The target is FAD:protein FMN transferase from Priestia koreensis.

Target sequence: MSKLQAYTKSMLCMGTIISIKVIASPNSEKNVHNDLEKVSTIFRQVESIASRFSPDSEVMSLLEKNGKPARVSPFLFEMTRFALQIAEATDGVYDPTIGNQMEKSGFNRHYLTNRIQQTALSTSPTTYKDVILYPELGAIQLQKPLILDFGSIAKGFAVDVAVKALSFYEGVMIDAGGDVFVRGRNERRELWKVGIKHPIEKDRPLAVLNVTDVAICTSGSYERKSAHDTSFHHIQFPKGSSPNELISCTVVAPFGMMADSLSTASFLLGYKKAKKLLQELQVEGLFITPSLHIYKTDRMEAYVDEYKL

Starting binder sequence: LILTEEEFGITEEDIDDTTDPFDLMEDIIEEDEDDSEEEQIVKILFFLYLFFKLWVQKIRKKR

Co-folded model of the target and the binder:
């Protein structure tokens, strides 16, 4: 049997470290490096379109359209369409129109330049229903001044595209700030071991999963706190508060966009409603309370290799 | 590039418990393509939207 090697590329993108690992024979090394460069470009392109932290981004340019329908890139159109679908599926508990609220609560610093983004918008309440799509034109209309937040979508999308582009290889692991997608097998031809981070002891996992062909995404209050008010964190209800029932929620789903968005939605919903939603969608989750009690969906145990309690 | 659900050809019946969703995506997108890199990416996005829509619809019909 020919030996397999791991090839890794890391980059800083979308406010986090993206680590991409490809498992291939040495004979494919040049192709792997070329494909890793193409994937890196995809991550940069998604950031340039979807980041509300960059005044030059396409999503921020929608504010200049003054409530008129505007033709947008296919990337922005489809990310918006998916975000609205998650909003509809959660009865608006997840809502992509919270970007202005996020800025005002202190989530307004660019991760590279440290510039503070302060966009002057009216404070009229918004919901996802204020975003109208024109699929026949590839156009988006903001019916009120609002900022779309893709913080729970853009990474998952970029990961899904990257995994598709790398699917020829023996294995792929992408780690986007602790959100993980795995495909195939590692360099020992074994399933992937993926740690779920401990919400308090940041240098050790709470649990290890033994998996492939899934995305594993975690939303937790401990990842980012507001500098303005420590009762806020980066995951907020549409009406401007942050949930406190859970300290983290991990979702296992077939795609990164699903796992990313559903982990955020689940964290907002709390354990009881999140378990109902995830089991209805036939995806699995693990929920941790502030007292470190663990709840799970019925089939989540099938993924768990061991707990590190 | 503007895609429609009819052109893509996925139905609720294509989404079942025995089919790996990623394999379904690869079968549909690969076979339909002599596309640019950007067109491939748009098809992936559209697939994810449509898959989730049909997944929810299929599950809610089982109630």
């Amino acid at each position: 049997m020919s030996k397999l090697q791991a090839y890794t590329k890391s980059m800083l993108c979308m406010g986090t470290i993206i680590s991409i690992k490809v498992i291939a024979s040495p004979n494919s090394e040049k192709n792997v490096h070329n494909d890793l460069e193409k994937v890196s470009t995809i991550f940069r392109q998604v950031e340039s379109i979807a980041s509300r932290f960059s005044p030059d981004s396409e999503v921020m340019s929608l504010l200049e359209k003054n409530g008129k329908p505007a033709r947008v890139s296919p990337f922005l159109f489809e990310m918006t369409r998916f975000a609205l679908q998650i909003a509809e599926a959660t009865d608006g508990v997840y809502d992509p129109t919270i970007g202005n609220q996020m800025e005002k609560s202190g989530f307004n610093r660019h991760y590279l330049t440290n510039r503070i983004q302060q966009t002057a918008l009216s404070t009229s309440p918004t919901t996802y229903k204020d975003v109208i799509l024109y699929p026949e034109l590839g156009a988006i209309q903001l019916q009120k001044p609002l900022i779309l937040d893709f913080g729970s979508i853009a990474k998952g999308f970029a990961v899904d595209v990257a995994v598709k582009a790398l699917s020829f290889y023996e294995g792929v692991m992408i780690d986007a700030g602790g959100d993980v997608f795995v495909r195939g097998r590692n360099e020992r031809r074994e399933l992937w071991k993926v740690g779920i981070k401990h919400p308090i002891e940041k240098d050790r996992p709470l649990a290890v999963l033994n998996v492939t062909d899934v995305a594993i995404c975690t939303s937790g209050s401990y990842e980012r706190k507001s500098a303005h008010d420590t009762s806020f964190h980066h995951i907020q209800f549409p009406k401007g508060s942050s949930p406190n029932e859970l300290i983290s929620c991990t979702v296992v789903a077939p795609f990164g966009m699903m796992a990313d968005s559903l982990s955020t939605a689940s964290f907002l919903l709390g354990y009881k409603k999140a378990k109902k939603l995830l089991q209805e969608l036939q995806v699995e989750g693990l929920f941790i309370t502030p007292s470190l009690h663990i709840y799970k969906t019925d089939r989540m145990e099938a993924y768990v290799d061991e707990y590190k309690l | 590039l503007i895609l429609t659900e009819e052109e893509f050809g996925i139905t609720e019946e294509d989404i079942d418990d025995t089919t790996d969703p990623f394999d379904l995506m690869e079968d549909i997108i690969e076979e339909d393509e002599d596309d640019s890199e950007e067109e491939q990416i748009v098809k992936i996005l559209f697939f994810l939207y449509l898959f989730f829509k049909l997944w929810v619809q299929k599950i809610r019909k089982k109630r």

Every complex described here is a computed model, and every binding outcome is a prediction drawn from such models rather than a measurement.

## Trial 1: Positions 53 and 60

Replacing binder residues K to L at position 53 and R to K at position 60 leaves predicted binding essentially unchanged. Both sit in the binder's second helix. Position 53 exchanges a glancing contact with target Q85 for one with target L281, while position 60 gives up a salt bridge to target E280 but rests against it and hydrogen-bonds to its backbone. The binder also shifts, gaining contacts through its L1 and losing the salt bridge from its D20 to target R183. Gains and losses appear to balance, and the starting design remains the template, the best design so far.

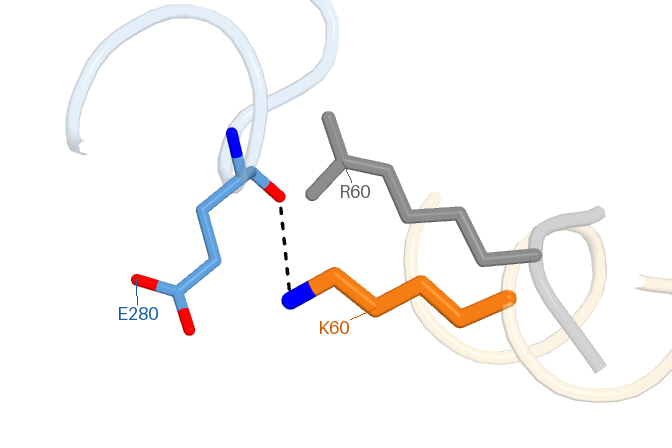
R to K at position 60 beside target E280, with the old binder laid onto the new pose; the old side chain is gray, the new one orange and the target blue. These views use one predicted model apiece and draw its polar contacts as dashes; only those that persist from model to model count as bonds in the text.

## Trial 2: Positions 23 and 52

D to E at position 23 with F to K at position 52 is predicted to be very harmful. In the template, D23 of the first helix pairs with target R183, and F52 of the second lies against target F82, Q85, I86, M258 and L281. The variant cannot be placed reliably. A charge in that largely nonpolar patch is the likelier cause, though neither replacement is tested alone.

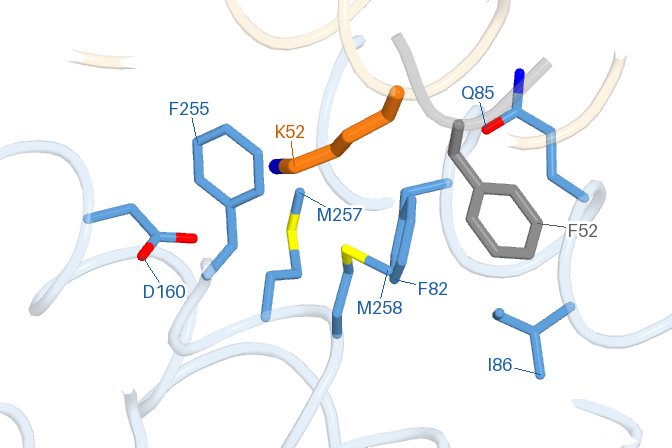
F to K at position 52, with target residues including F82, Q85, I86 and M258.

## Trial 3: Position 47

With F to L at position 47, computed binding goes down. The template's F47, in the second helix, rests on target F255. Leucine is also hydrophobic, but may cover that ring less well than a broad aromatic side chain does. This remains an inference, since the variant has no dependable bound model.

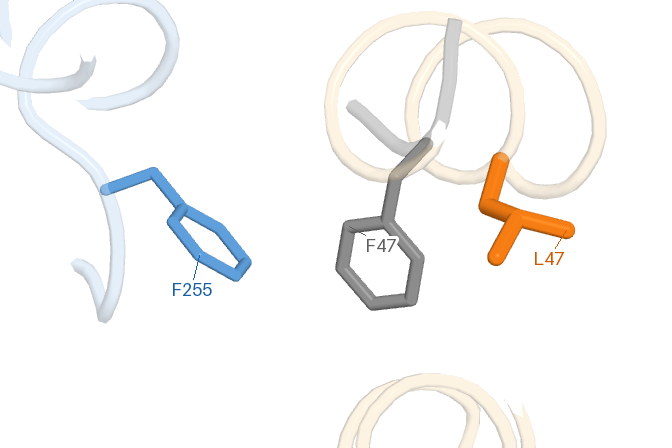
F to L at position 47 beside target F255.

## Trial 4: Positions 44 and 52

I to K at position 44 and F to L at position 52 together reduce predicted binding sharply. Binder I44, in the second helix, touches target V161 and K164, so a lysine here could bring like charges together. Leucine at 52 may also underfill the patch around target I86 and M258. The new contacts are uncertain, and the loss cannot be divided between the replacements.

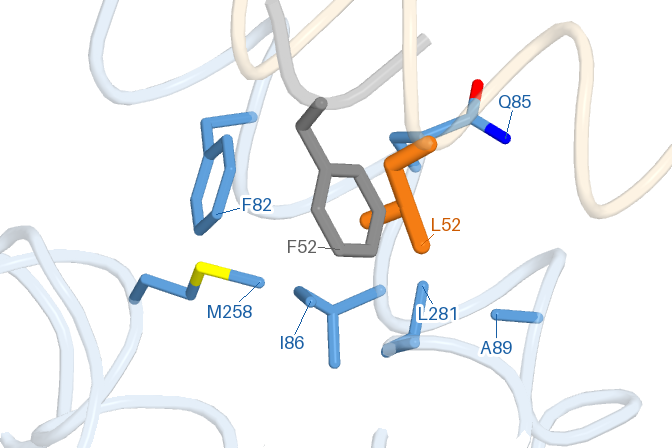
F to L at position 52 among target F82, Q85, I86, A89, M258 and L281.

## Trial 5: Positions 47 and 48

When F to L at position 47 is joined by L to M at position 48, computed binding falls steeply. Both template residues meet target F255, and L48 also reaches target D160 and M257. No trustworthy arrangement emerges for the variant. Because the replacement at 47 costs less alone, methionine seems to add to the damage, perhaps because its flexible chain fits less snugly than branched leucine.

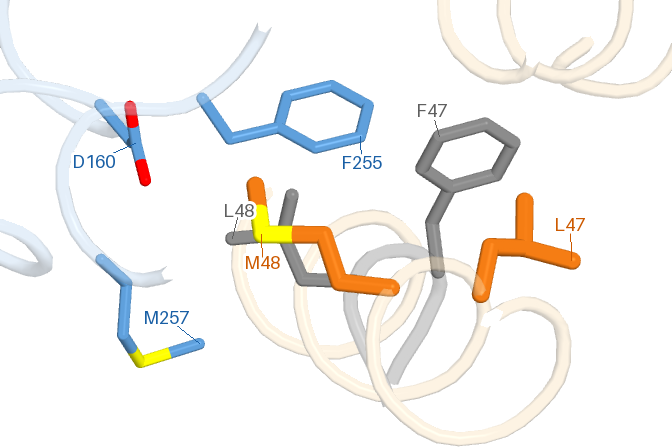
L to M at position 48 and F to L at position 47, with target D160, F255 and M257.

## Trial 6: Lysine at position 48

L to K at position 48 is predicted to be strongly harmful. Target D160 might look like a partner for lysine, but the leucine it replaces also lies against nonpolar target F255 and M257. The variant's placement is unresolved. Burying a charge here probably costs more than an ion pair could repay.

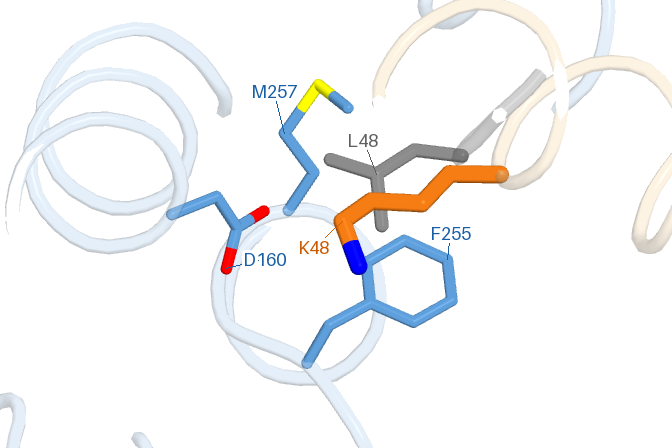
L to K at position 48, with target D160, F255 and M257.

## Trial 7: Glutamate at position 48

L to E at position 48 reduces predicted binding. Glutamate keeps the contacts with target D160, F255 and M257, but sets its negative charge near that of D160. The binder shifts, and its D20 loses the salt bridge to target R183. With both charges disfavored, the site appears to prefer a nonpolar occupant. The contacts do not explain why glutamate costs less than lysine.

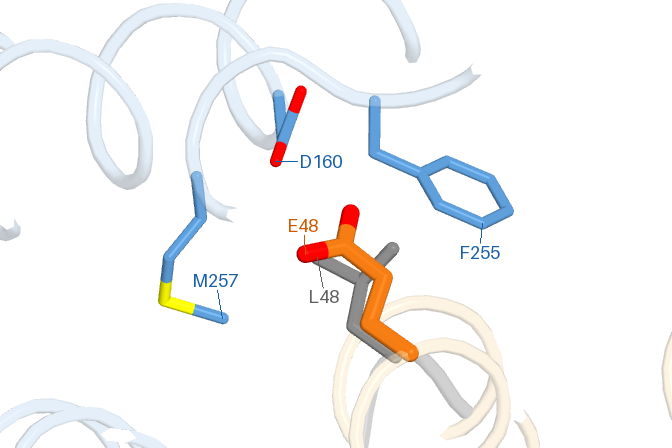
L to E at position 48, with target D160, F255 and M257.

## Trial 8: Position 21

P to D at position 21 brings a large drop in computed binding. The proline, at the start of the binder's first helix, sits against target P254 and F255. Aspartate replaces a rigid nonpolar ring with a charge that favors water, a plausible mismatch for this surface, although the variant's contacts cannot be established.

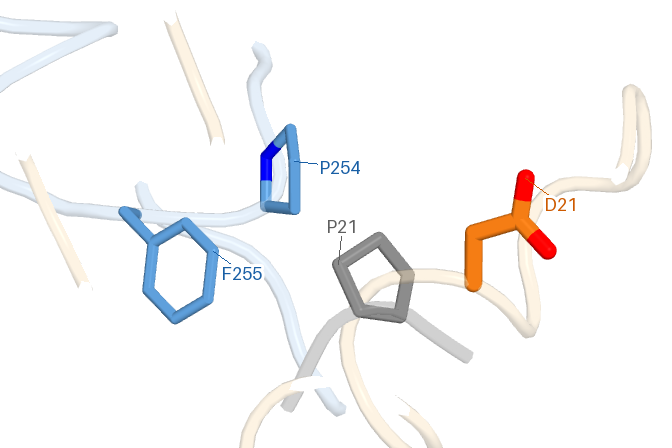
P to D at position 21 near target P254 and F255, with the variant laid onto the earlier design's pose.

## Trial 9: Position 20

D to N at position 20 is predicted to be helpful. In the loop before the binder's first helix, aspartate forms a salt bridge with target R183 but lies close to the like charge of target D213. Asparagine gives up the bridge and hydrogen-bonds to D213. Turning a repulsion into a hydrogen bond apparently outweighs both that loss and a lost contact between binder I59 and target E280. This variant becomes the template.

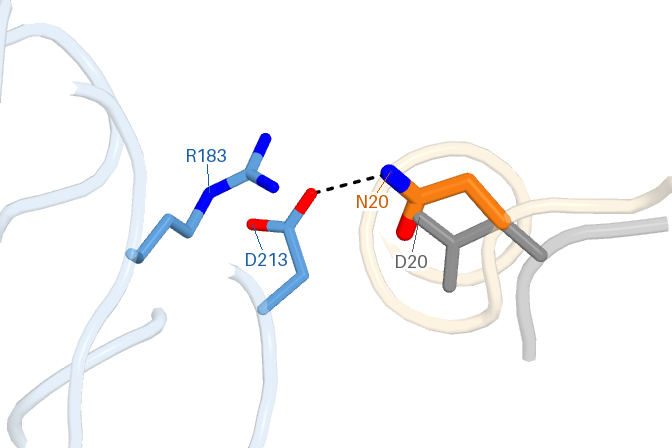
D to N at position 20, with target R183 and D213.

## Trial 10: Position 49

With Y to W at position 49, predicted binding is greatly improved. The template's tyrosine, in the second helix, leans on target R81. Tryptophan keeps that contact, extends to target F82 and Q85, and hydrogen-bonds to Q85. Its larger ring system, which carries a hydrogen-bond donor, seems well matched to this partly polar surface. Elsewhere, binder K53 settles against target Q85, and binder E37 loses a salt bridge to target K38. The replacement is carried forward.

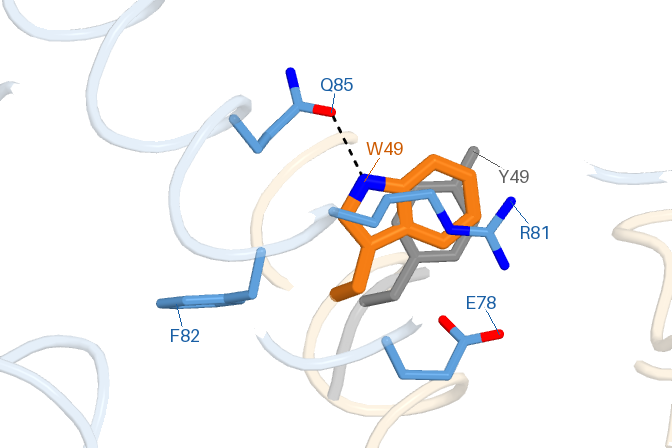
Y to W at position 49, with target E78, R81, F82 and Q85.

## Trial 11: Positions 41 and 58

After I to L at position 41 and K to R at position 58, computed binding goes up. Both lie in the second helix. Leucine keeps target F75, F157 and V161 as neighbors and trades target I42 for V46. Arginine hydrogen-bonds to target Q282, where lysine has no lasting partner.

Binder E37 also gains a hydrogen bond to target Q45, and binder E38 a salt bridge to target R52, while binder E26 loses its hydrogen bond to target S167. The benefit could come from either replacement or both, and both enter the template.

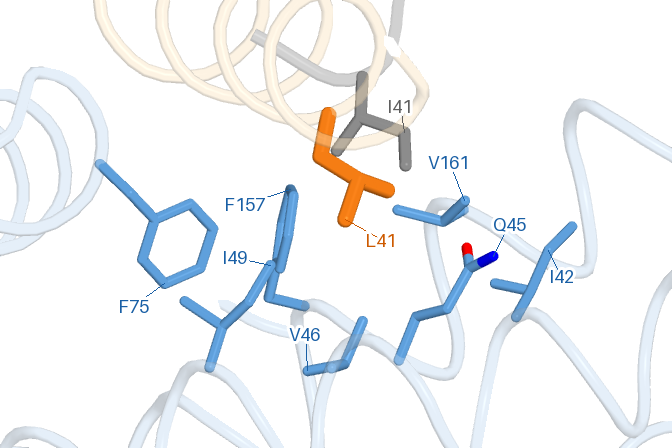
I to L at position 41, with target residues including I42, V46, F75, F157 and V161.

## Trial 12: Positions 45 and 48

L to F at position 45 with L to Y at position 48 lowers predicted binding greatly. Midway along the second helix, phenylalanine loses target F75 and M79 and picks up D160 and V161. Tyrosine retains target F255 but loses D160 and M257. Farther away, binder N20 loses its hydrogen bond to target D213. The rings may be too bulky for spaces that suit leucine, though their separate effects are unknown.

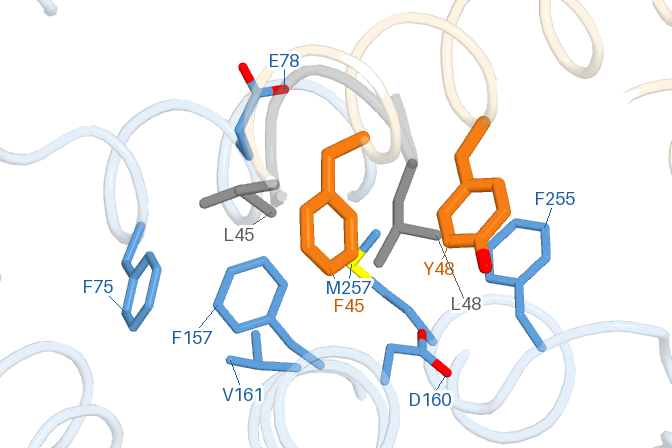
L to F at position 45 and L to Y at position 48, with target F75, E78, F157, D160, V161, F255 and M257.

## Trial 13: Position 1

L to A at position 1 is predicted to be harmless. The leucine at the tip of the binder's opening loop touches target P74, whereas alanine makes no persistent contact. This peripheral packing seems to contribute little. With no clear gain, the template keeps leucine.

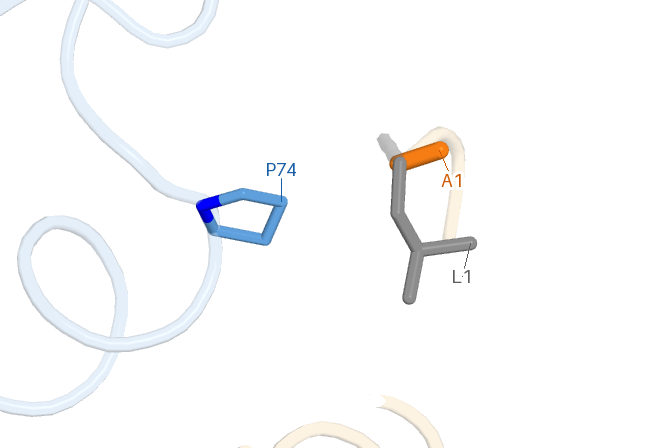
L to A at position 1 near target P74.

## Trial 14: Position 26

E to M at position 26 leaves computed binding about level. The glutamate, in the first helix, only grazes target S167 and F168, while methionine rests against both. The added contact brings no evident benefit, and the replacement is not kept.

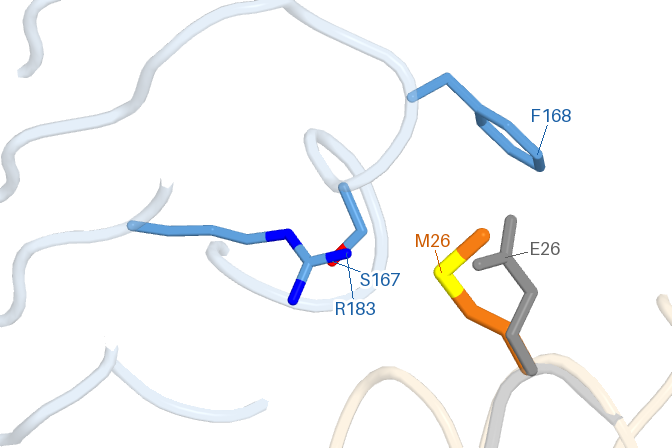
E to M at position 26, with target S167, F168 and R183.

## Trial 15: Positions 42 and 51

V to E at position 42 with F to R at position 51 is predicted to be severely harmful. In the template's second helix, V42 covers target P74 and F75, and F51 covers target P254 and F255. Each replacement offers a charge to a nonpolar proline and phenylalanine pair. Either could account for the loss, and the variant has no reliable bound structure to distinguish them.

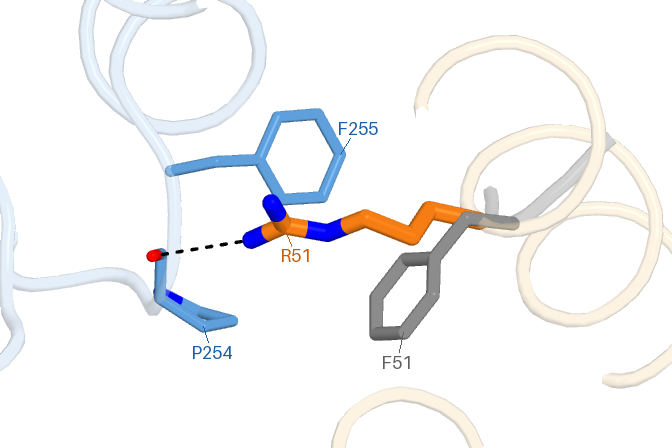
F to R at position 51 beside target P254 and F255.

## Trial 16: Positions 17 and 41

With D to L at position 17 and L to E at position 41, predicted binding is much reduced. Binder loop position 17 loses its salt bridge to target R299. Glutamate at 41 still touches target F75 and V161 but loses V46 and F157, and the contacts of binder N20 and P21 change too. A charge in the hydrophobic pocket is a likely cause, though the lost bridge may share the blame.

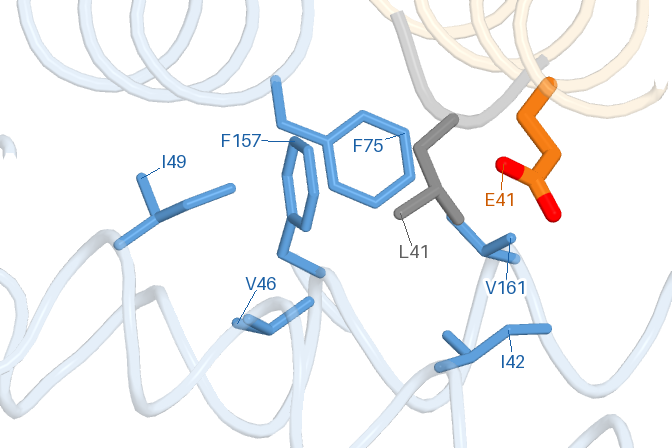
L to E at position 41, with target residues including V46, F75, F157 and V161.

## Trial 17: Position 37

E to D at position 37 is predicted to be harmless. The glutamate, early in the second helix, lies against target Q45 and hydrogen-bonds to it, whereas the shorter aspartate hardly reaches it. That bond appears dispensable, perhaps because water can substitute for it. The template stays as it is.

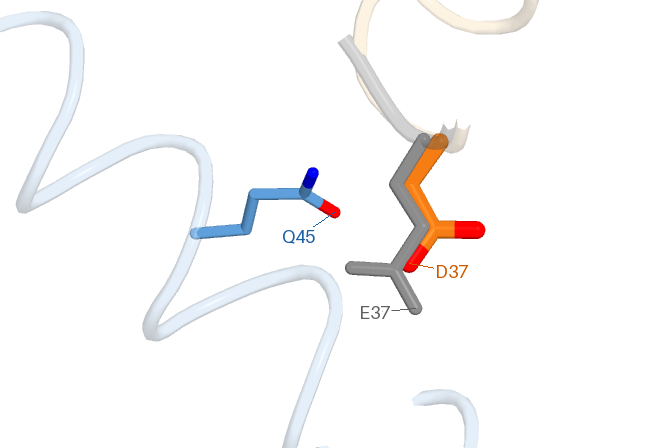
E to D at position 37 beside target Q45.

## The resulting design

The best design overall carries D to N at position 20, I to L at position 41, Y to W at position 49 and K to R at position 58. Its predicted binding is greatly improved over the start, and its interface is modeled with confidence.

Final binder sequence: LILTEEEFGITEEDIDDTTNPFDLMEDIIEEDEDDSEEEQLVKILFFLWLFFKLWVQRIRKKR

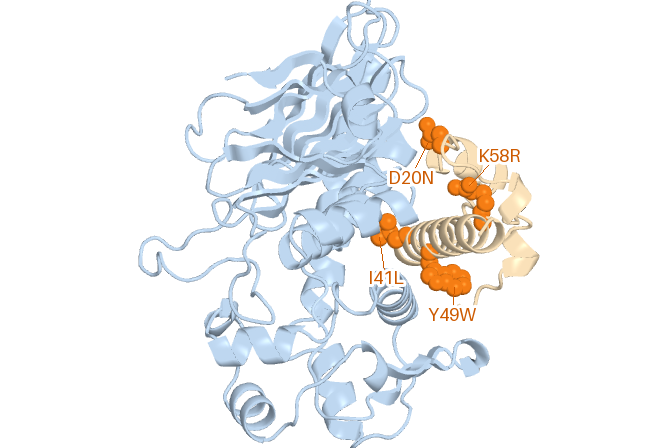
The whole final complex, with the target pale blue, the binder pale orange and the side chains that differ from the start as orange spheres.

## What this target wants

The predictions favor a hydrophobic face along the binder's second helix. Aliphatic side chains at 41, 42, 44 and 45 cover the region around target F75, F157 and V161, and leucine at 48 fares better than every alternative tried. Phenylalanine is favored at 47, and aromatic rings at 51, 52 and 55 lie across target P254, F255, I86 and M258. Support for several of these positions comes only from paired replacements, and for 55 only from contacts. The clearest single gain is tryptophan at 49, which combines broad packing with a hydrogen bond to target Q85.

Around this core, the predictions favor proline at binder position 21 and a neutral amide at 20, facing target D213. Arginine at 58 is favored in company with leucine at 41, while positions 1, 26, 37, 53 and 60 tolerate the replacements tried. The predictions disfavor charges on the hydrophobic face or at 21, even where an opposite charge lies nearby, as well as a smaller side chain at 47 and aromatic rings at 45 and 48 together.